Student: The target is a phage tail terminator family protein from Aerococcus: MDLTLSIINELASLFPDNTFYQEQMEQGFSEPCFYVYPISATQDPLLTTRNYRKRLYCATWFPDTSLDTTMEQLETMSDRLMNEFKFLHDDKLHILSKDLKVQDGVIVMTFSIRYVIKEVPDESTKMQDLTEKGELKNG

The starting minibinder is: SKYEILPSILDENGNEVVLDEDDGEKIAIAFSPESISVLSDYDAELIEVKKYSDGETVYIYRIKKKQ

The predicted pose of the binder on its target:
């Protein structure tokens, strides 16, 4: 399961004045903007039909270069990404292993998301008890 | 078959537990032993600890609702 859109939604909640791209546009960027894309995935067995999956993503941030403040923008956005981008609220998943670099006037941040994925038979599922209104069923 | 990301409970302190049910038994999957405190309404029995090459440790509990 790819989480690129969920990542964009979380970043857009934090930084609503930005434009967000999933594909590299050759021309016509709006600044400031994020590009978000997957890099890799690993999967290891956990229990029976459950697997531990970890995905690596990149978010690239371009400051508004029409302003004569790009170094200040880069410093401010770097701090906010490290301090505030910690969780995907839509998916209830933690952001792990953030590595942030400033390269050629652009932020390049890589990070990981881990989750447990389960193969569910088409006939029935126990997940209904866990997701109903965020409450557990009394057994 | 289809595939689902298992949901989690997250408290104010960032403690996270992934909840699941296997063959009628409720289980919790935690990424630290302190995280089970999110389930204060449950008795928890540690049944497995798994270590992964990325340095992560996963703690698997059987859980039962307290009376």
């Amino acid at each position: 399961m790819d989480l690129t859109l969920s990542i964009i939604n979380e970043l857009a909640s934090l930084f609503p004045d930005n434009t967000f791209y999933q594909e590299q546009m050759e021309q016509g960027f709006s600044e400031p903007c994020f590009y978000v894309y997957p890099i890799s995935a690993t999967q290891d067995p956990l229990l029976t039909t459950r697997n531990y999956r970890k995905r690596l993503y990149c978010a690239t941030w371009f400051p508004d270069t029409s302003l004569d403040t790009t170094m200040e923008q880069l410093e401010t956005m770097s701090d906010r990404l490290m301090n505030e981008f910690k969780f995907l609220h839509d998916d209830k998943l933690h952001i792990l292993s953030k590595d942030l670099k400033v390269q050629d006037g652009v932020i390049v941040m890589t990070f990981s998301i881990r989750y447990v994925i389960k193969e569910v038979p088409d006939e029935s599922t126990k997940m209904q008890d866990l997701t109903e209104k965020g409450e557990l069923k009394n057994g | 078959s289809k595939y689902e990301i298992l949901p989690s409970i997250l408290d104010e302190n960032g403690n996270e537990v992934v909840l699941d049910e296997d063959d009628g038994e409720k289980i919790a999957i935690a990424f630290s032993p302190e995280s089970i405190s999110v389930l204060s309404d449950y008795d928890a029995e540690l049944i497995e600890v798994k270590k992964y090459s990325d340095g992560e440790t996963v703690y698997i509990y059987r859980i039962k609702k307290k009376q």

Tutor: All structures and binding effects here are computational predictions, not experimental measurements.

Student: The first mutant has L10Q and D20H. The binder's Leu10 rests on the target's Phe87 and His94, and its Asp20 forms salt bridges with the target's Arg50 and Lys118. What happens?

Tutor: The pair is predicted to weaken binding greatly, so the starting design remains the baseline. The mutant cannot be placed reliably on the target. Losing either a hydrophobic contact or a negative charge could be responsible.

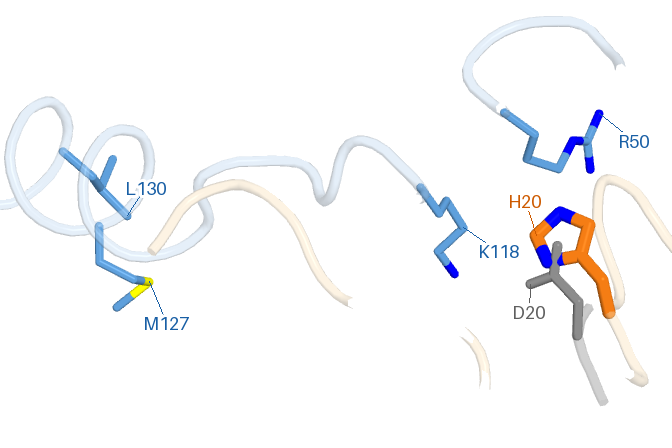
D20H near the target's Arg50, Lys118, Met127 and Leu130, with the old side chain gray, the new one orange and target residues blue. The close-ups each come from a single predicted structure, whose polar contacts are dashed; a bond that most other predictions lack is treated as absent in the text.

Student: What about K2T with D20W? The binder's Lys2 pairs backbone to backbone with the target's Val120, and Asp20 has those salt bridges.

Tutor: This mutant is predicted to bind worse and is dropped. Thr2 keeps the pairing, while Trp20 lies against the target's Leu47 and Arg50. The lost salt bridges are the likelier cause, though both positions change.

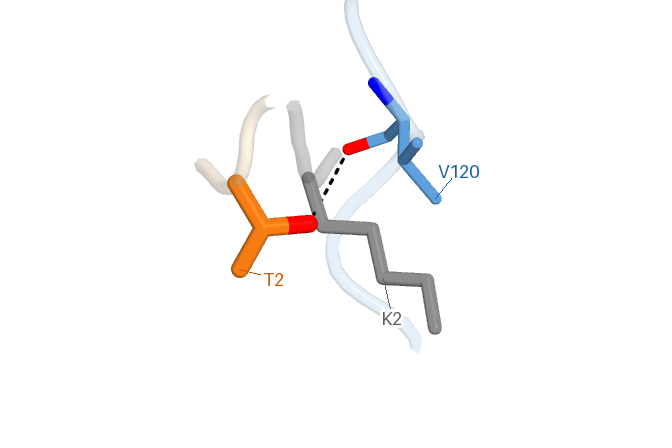
K2T beside the target's Val120.

Student: And K50I? The binder's Lys50 leans on the target's Leu46 and hydrogen-bonds to its backbone.

Tutor: Predicted binding is about the same, and the baseline stays. Ile50 only grazes that leucine, so the lysine's contacts seem dispensable.

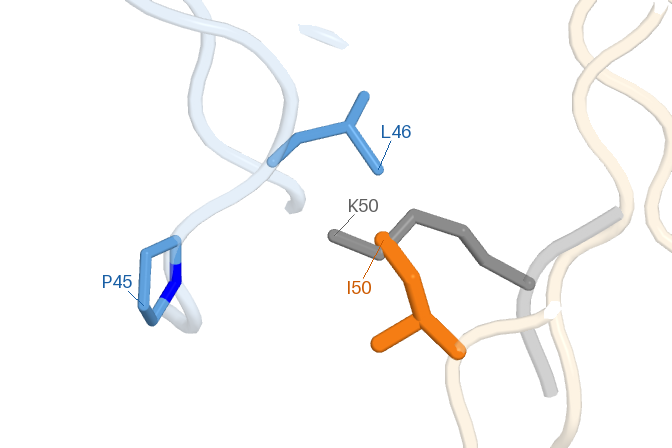
K50I near the target's Pro45 and Leu46.

Student: Next come S1M and I60Y. The binder's Ser1 hydrogen-bonds to the target's Glu119, and Ile60 sits against the target's Leu46 and Leu47.

Tutor: Together they are expected to reduce affinity, so neither is kept. Met1 still touches the target's Glu119, and Tyr60 both leucines, but the binder's Ile29 loses contact with Leu46. The larger ring may disturb this hydrophobic patch, although Met1 could contribute.

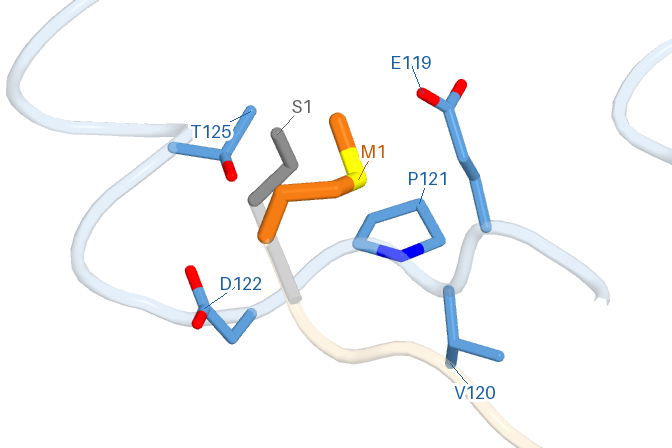
S1M near the target's Glu119, Val120, Pro121 and Asp122.

Student: How do S32A and Y52L fare? The binder's Ser32 has no lasting target contact. Its Tyr52 touches the target's Asp44 and Tyr52 and hydrogen-bonds to the backbone of the target's Pro45.

Tutor: They are predicted to improve binding, and this mutant becomes the baseline. Leu52 keeps the packing without the hydrogen bond, and Ala32 stays out of contact. The binder's Ser53 now hydrogen-bonds to the target's Asp44 through backbone and side chain. That may explain the gain, but neither substitution can be credited alone.

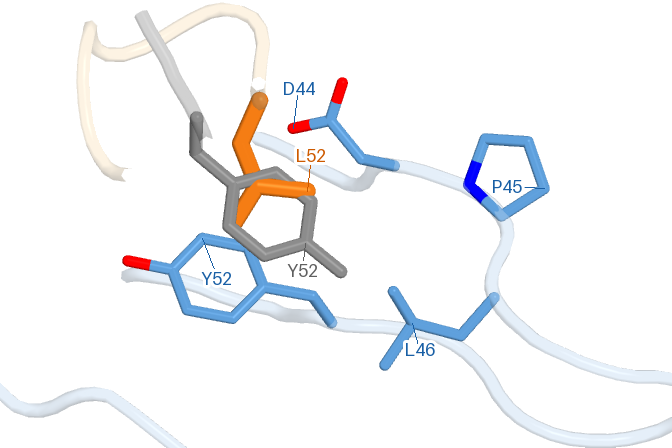
Y52L among the target's Asp44, Pro45, Leu46 and Tyr52.

Student: What do S8D and E56Q do? The binder's Ser8 now brushes the target's Lys92 and His94, and Glu56 forms a salt bridge with the target's Arg114.

Tutor: They are predicted to impair binding and are discarded. Asp8 gains no salt bridge, while Gln56 hydrogen-bonds to the target's Arg114 and touches its Tyr52. An unpartnered charge at position 8 could be costly, as could neutralizing position 56.

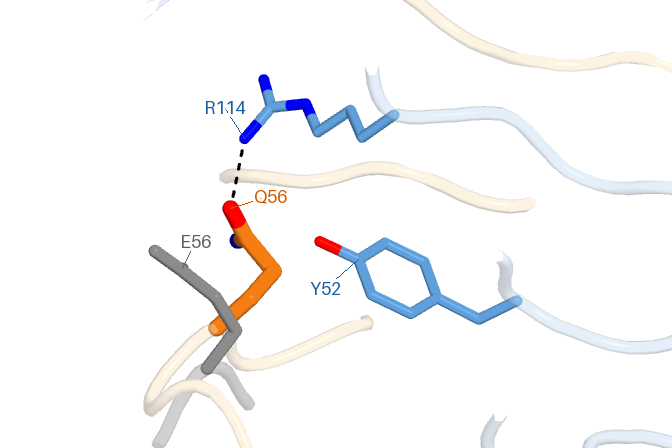
E56Q beside the target's Tyr52 and Arg114.

Student: Suppose E56Q comes with K51E instead. Glu56 has that salt bridge, and the binder's Lys51 makes no steady target contact.

Tutor: This combination is expected to enhance affinity, making it the new baseline. Gln56 again hydrogen-bonds to the target's Arg114, and the binder's Gly14 backbone now bonds to the target's His94. Glu51 has no steady partner, so the contacts leave the gain largely unexplained. Since glutamine is acceptable here, Asp8 was probably the previous mutant's problem.

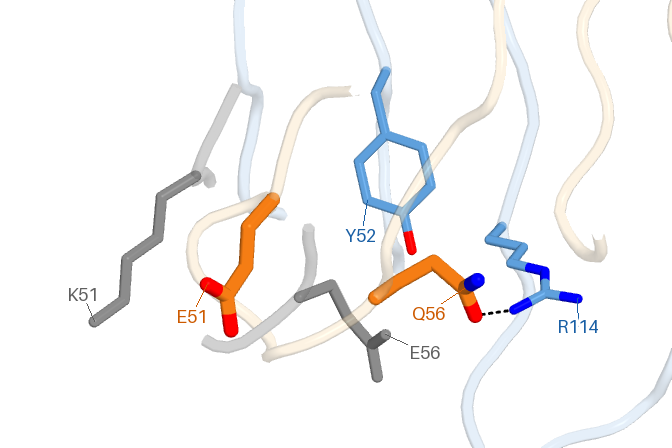
E56Q and K51E, with the target's Tyr52 and Arg114.

Student: What about I47M? The binder's Ile47 makes only glancing contact with the target's Leu47.

Tutor: No real change in binding is predicted, and the baseline keeps Ile47. Met47 has no steady target contact, suggesting that this position contributes little.

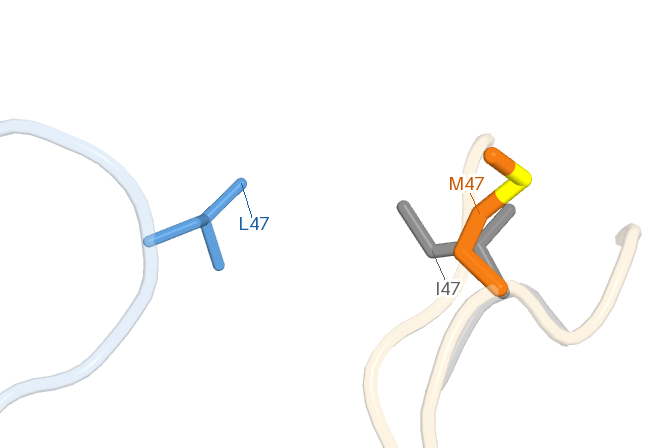
I47M near the target's Leu47.

Student: Now D20T with K50L. The binder's Asp20 still bridges the target's Arg50 and Lys118, and its Lys50 now hydrogen-bonds to the backbone of the target's Pro45.

Tutor: The mutant is predicted to bind worse and is set aside. Thr20 offers only a hydrogen bond to the target's Arg50, and Leu50 rests on the target's Leu46. Because K50I was neutral, the missing charge at position 20 is the stronger suspect.

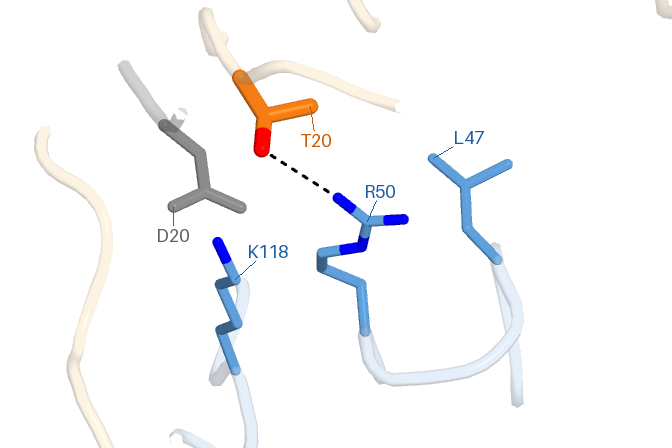
D20T near the target's Leu47, Arg50 and Lys118.

Student: And S53Y? The binder's Ser53 holds the target's Asp44 through both backbone and side chain.

Tutor: That is predicted to weaken binding sharply, so serine stays. Tyr53 keeps only the backbone hydrogen bond. Serine's short side chain probably puts its hydroxyl right by the carboxylate, whereas tyrosine holds its own too far out and adds bulk.

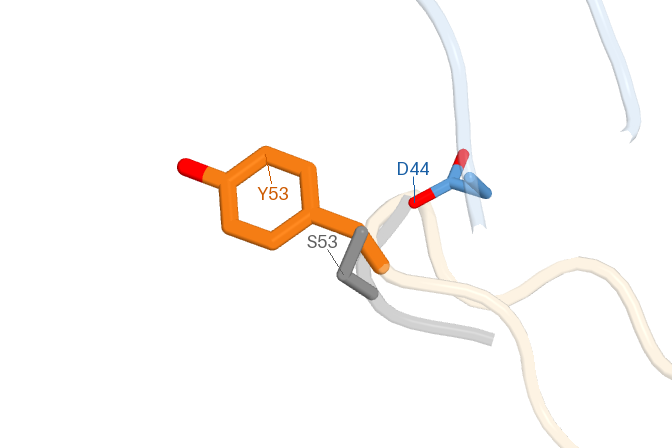
S53Y beside the target's Asp44, with the old binder laid onto the new pose.

Student: What happens with L10I and I27G? The binder's Leu10 contacts the target's Phe87, and Ile27 just reaches the target's Arg50.

Tutor: They are expected to reduce affinity greatly and are not kept. Ile10 lies on the target's His94 instead, and Gly27 has no steady contact. Glycine tends to destabilize strands, so the binder's own sheet may suffer, though isoleucine's different shape could also matter.

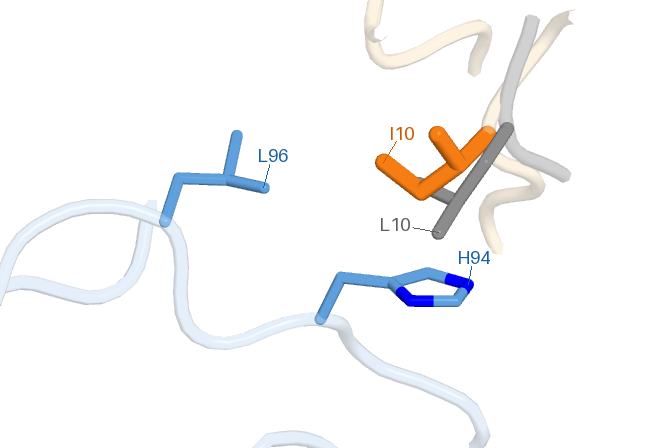
L10I near the target's His94 and Leu96, with the old binder laid onto the new pose.

Student: How about I29F with L52F? The binder's Ile29 touches the target's Val116, and Leu52 touches the target's Asp44 and Tyr52.

Tutor: Predicted affinity hardly moves, so the baseline stands. Phe29 contacts the target's Leu46 and Leu47 instead, and Phe52 adds Leu46 to its partners. This surface seems to accommodate the rings without rewarding them, unless their effects cancel.

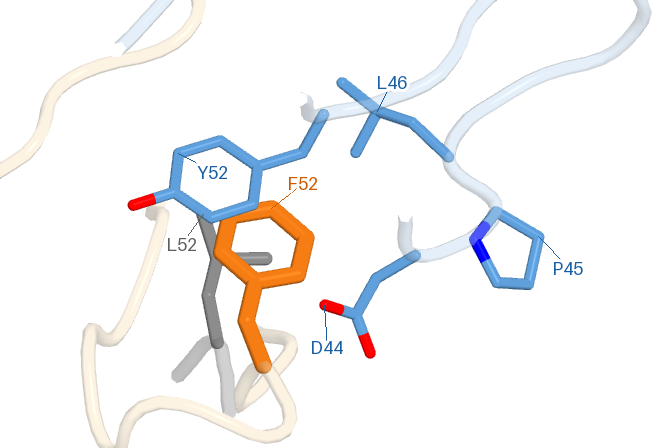
L52F among the target's Asp44, Pro45, Leu46 and Tyr52.

Student: And D20R alone, replacing the aspartate that pairs with the target's Arg50 and Lys118?

Tutor: It is predicted to bind far worse, and Asp20 stays. Arg20 makes no lasting target contact, probably because those positive residues repel it. Every mutant that replaces Asp20 has lost ground, which suggests a need for negative charge here.

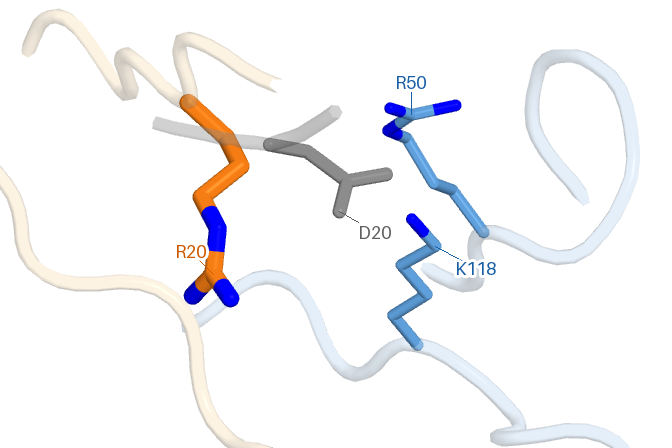
D20R near the target's Arg50 and Lys118.

Student: Next are L6D and D54Y. The binder's Leu6 lies against the target's Arg50, Val116 and Lys118, pairing backbones with Val116. The binder's Asp54 hydrogen-bonds to the target's Tyr52 and forms a salt bridge with its Lys54.

Tutor: These are predicted to impair binding severely, and both are dropped. Asp6 keeps the backbone pairing and gains a salt bridge to the target's Lys118, but the hydrophobic packing is gone. Tyr54 merely skims the target's Thr42 and Asp44. Either loss could outweigh the new bridge.

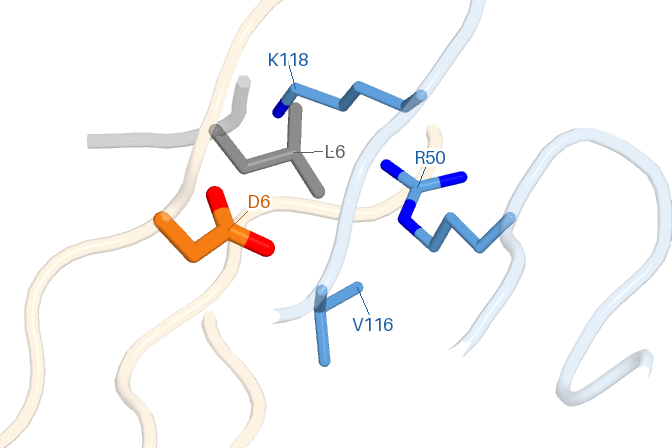
L6D near the target's Arg50, Val116 and Lys118.

Student: What does E16L do? The binder's Glu16 hydrogen-bonds to the target's His94 and forms a salt bridge with its Arg114.

Tutor: It is predicted to strengthen binding and joins the baseline. Leu16 packs against the target's Arg114, and the target's His94 now meets the binder's Leu10 and the backbone of Ser8. Arginine has a substantial nonpolar stem, and covering it may be worth more than a salt bridge that competes with water.

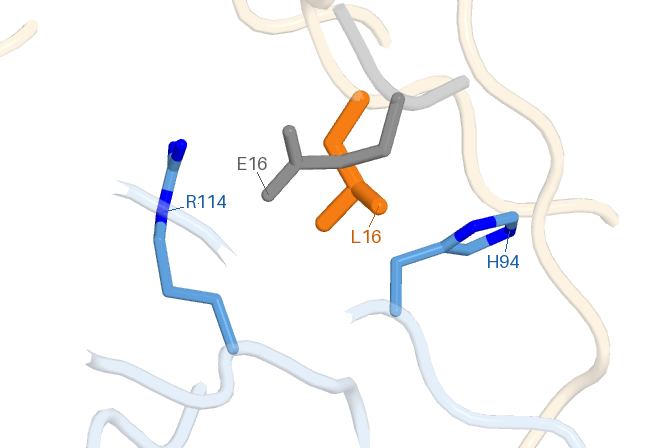
E16L near the target's His94 and Arg114, with the old binder laid onto the new pose.

Student: Then Y3K with L16F? The binder's Tyr3 rests on the target's Ile117, and Leu16 on its Arg114.

Tutor: A large reduction in affinity is expected, so the baseline holds. Lys3 still touches the target's Ile117 and forms a salt bridge with its Glu119, but sits near its positive Arg53. Phe16 stays on the target's Arg114, while the binder's Ser8 loses its bond to the target's His94. Charge repulsion, the bulkier ring or both may be responsible.

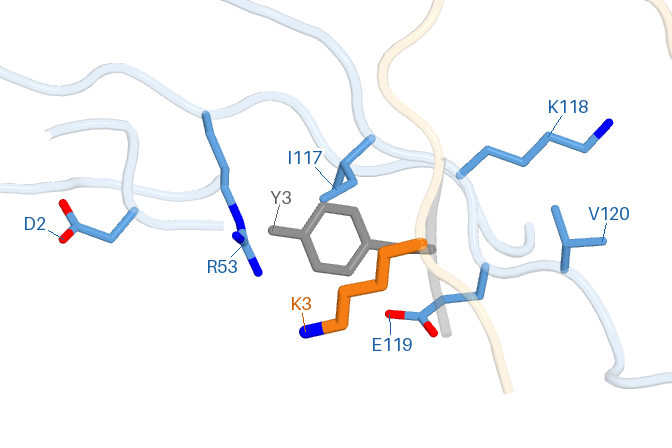
Y3K near the target's Arg53, Ile117 and Glu119.

Student: And K50E? The binder's Lys50 is again touching the target's Leu46 and hydrogen-bonding to its backbone.

Tutor: Binding is predicted to be essentially unchanged, and the lysine stays. Glu50 keeps the packing without the hydrogen bond. With positive, negative and nonpolar side chains all tolerated, charge seems unimportant here.

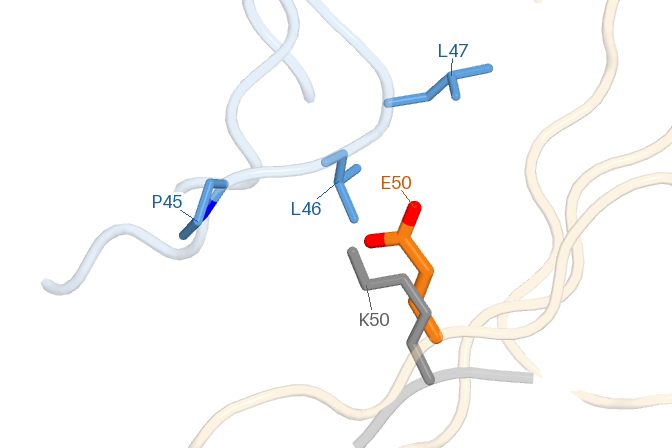
K50E near the target's Pro45, Leu46 and Leu47.

Student: Which design comes out best overall?

Tutor: The one carrying E16L, S32A, K51E, Y52L and E56Q, which is predicted to bind far better than the start, with a confidently modelled interface: SKYEILPSILDENGNLVVLDEDDGEKIAIAFAPESISVLSDYDAELIEVKELSDGQTVYIYRIKKKQ

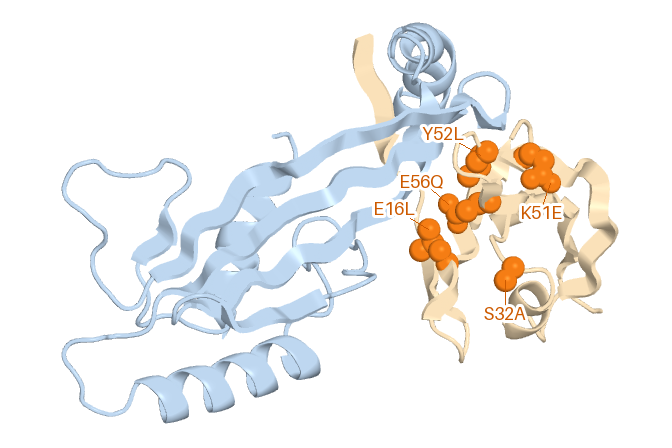
The final complex, with the target pale blue, the binder pale orange and side chains that differ from the start as orange spheres.

Student: So what does this target want from a binder?

Tutor: The predictions favor backbone pairing of binder positions 2, 4 and 6 with the target's Val120, Lys118 and Val116, supported by Tyr3 on the target's Ile117 and Leu6 on its Val116 and Lys118. Nonpolar side chains at binder positions 29, 58 and 60 cover the target's Leu46 and Leu47, with Leu52 on its Tyr52 and Leu10 by its His94.

Single substitutions give the clearest guidance: an aspartate at binder position 20 facing the target's Arg50 and Lys118, a small hydroxyl at 53 for its Asp44, and leucine rather than glutamate at 16 against its Arg114. A neutral glutamine at 56 also suits that arginine, and binder positions 47 and 50 look tolerant.

The predictions argue against positive charge at binder position 20 and a bulky ring at 53. Less certainly, since these changes came in pairs, they disfavor charges at 3, 6 and 8, tyrosine at 54 or 60, and glycine in the strand at 27.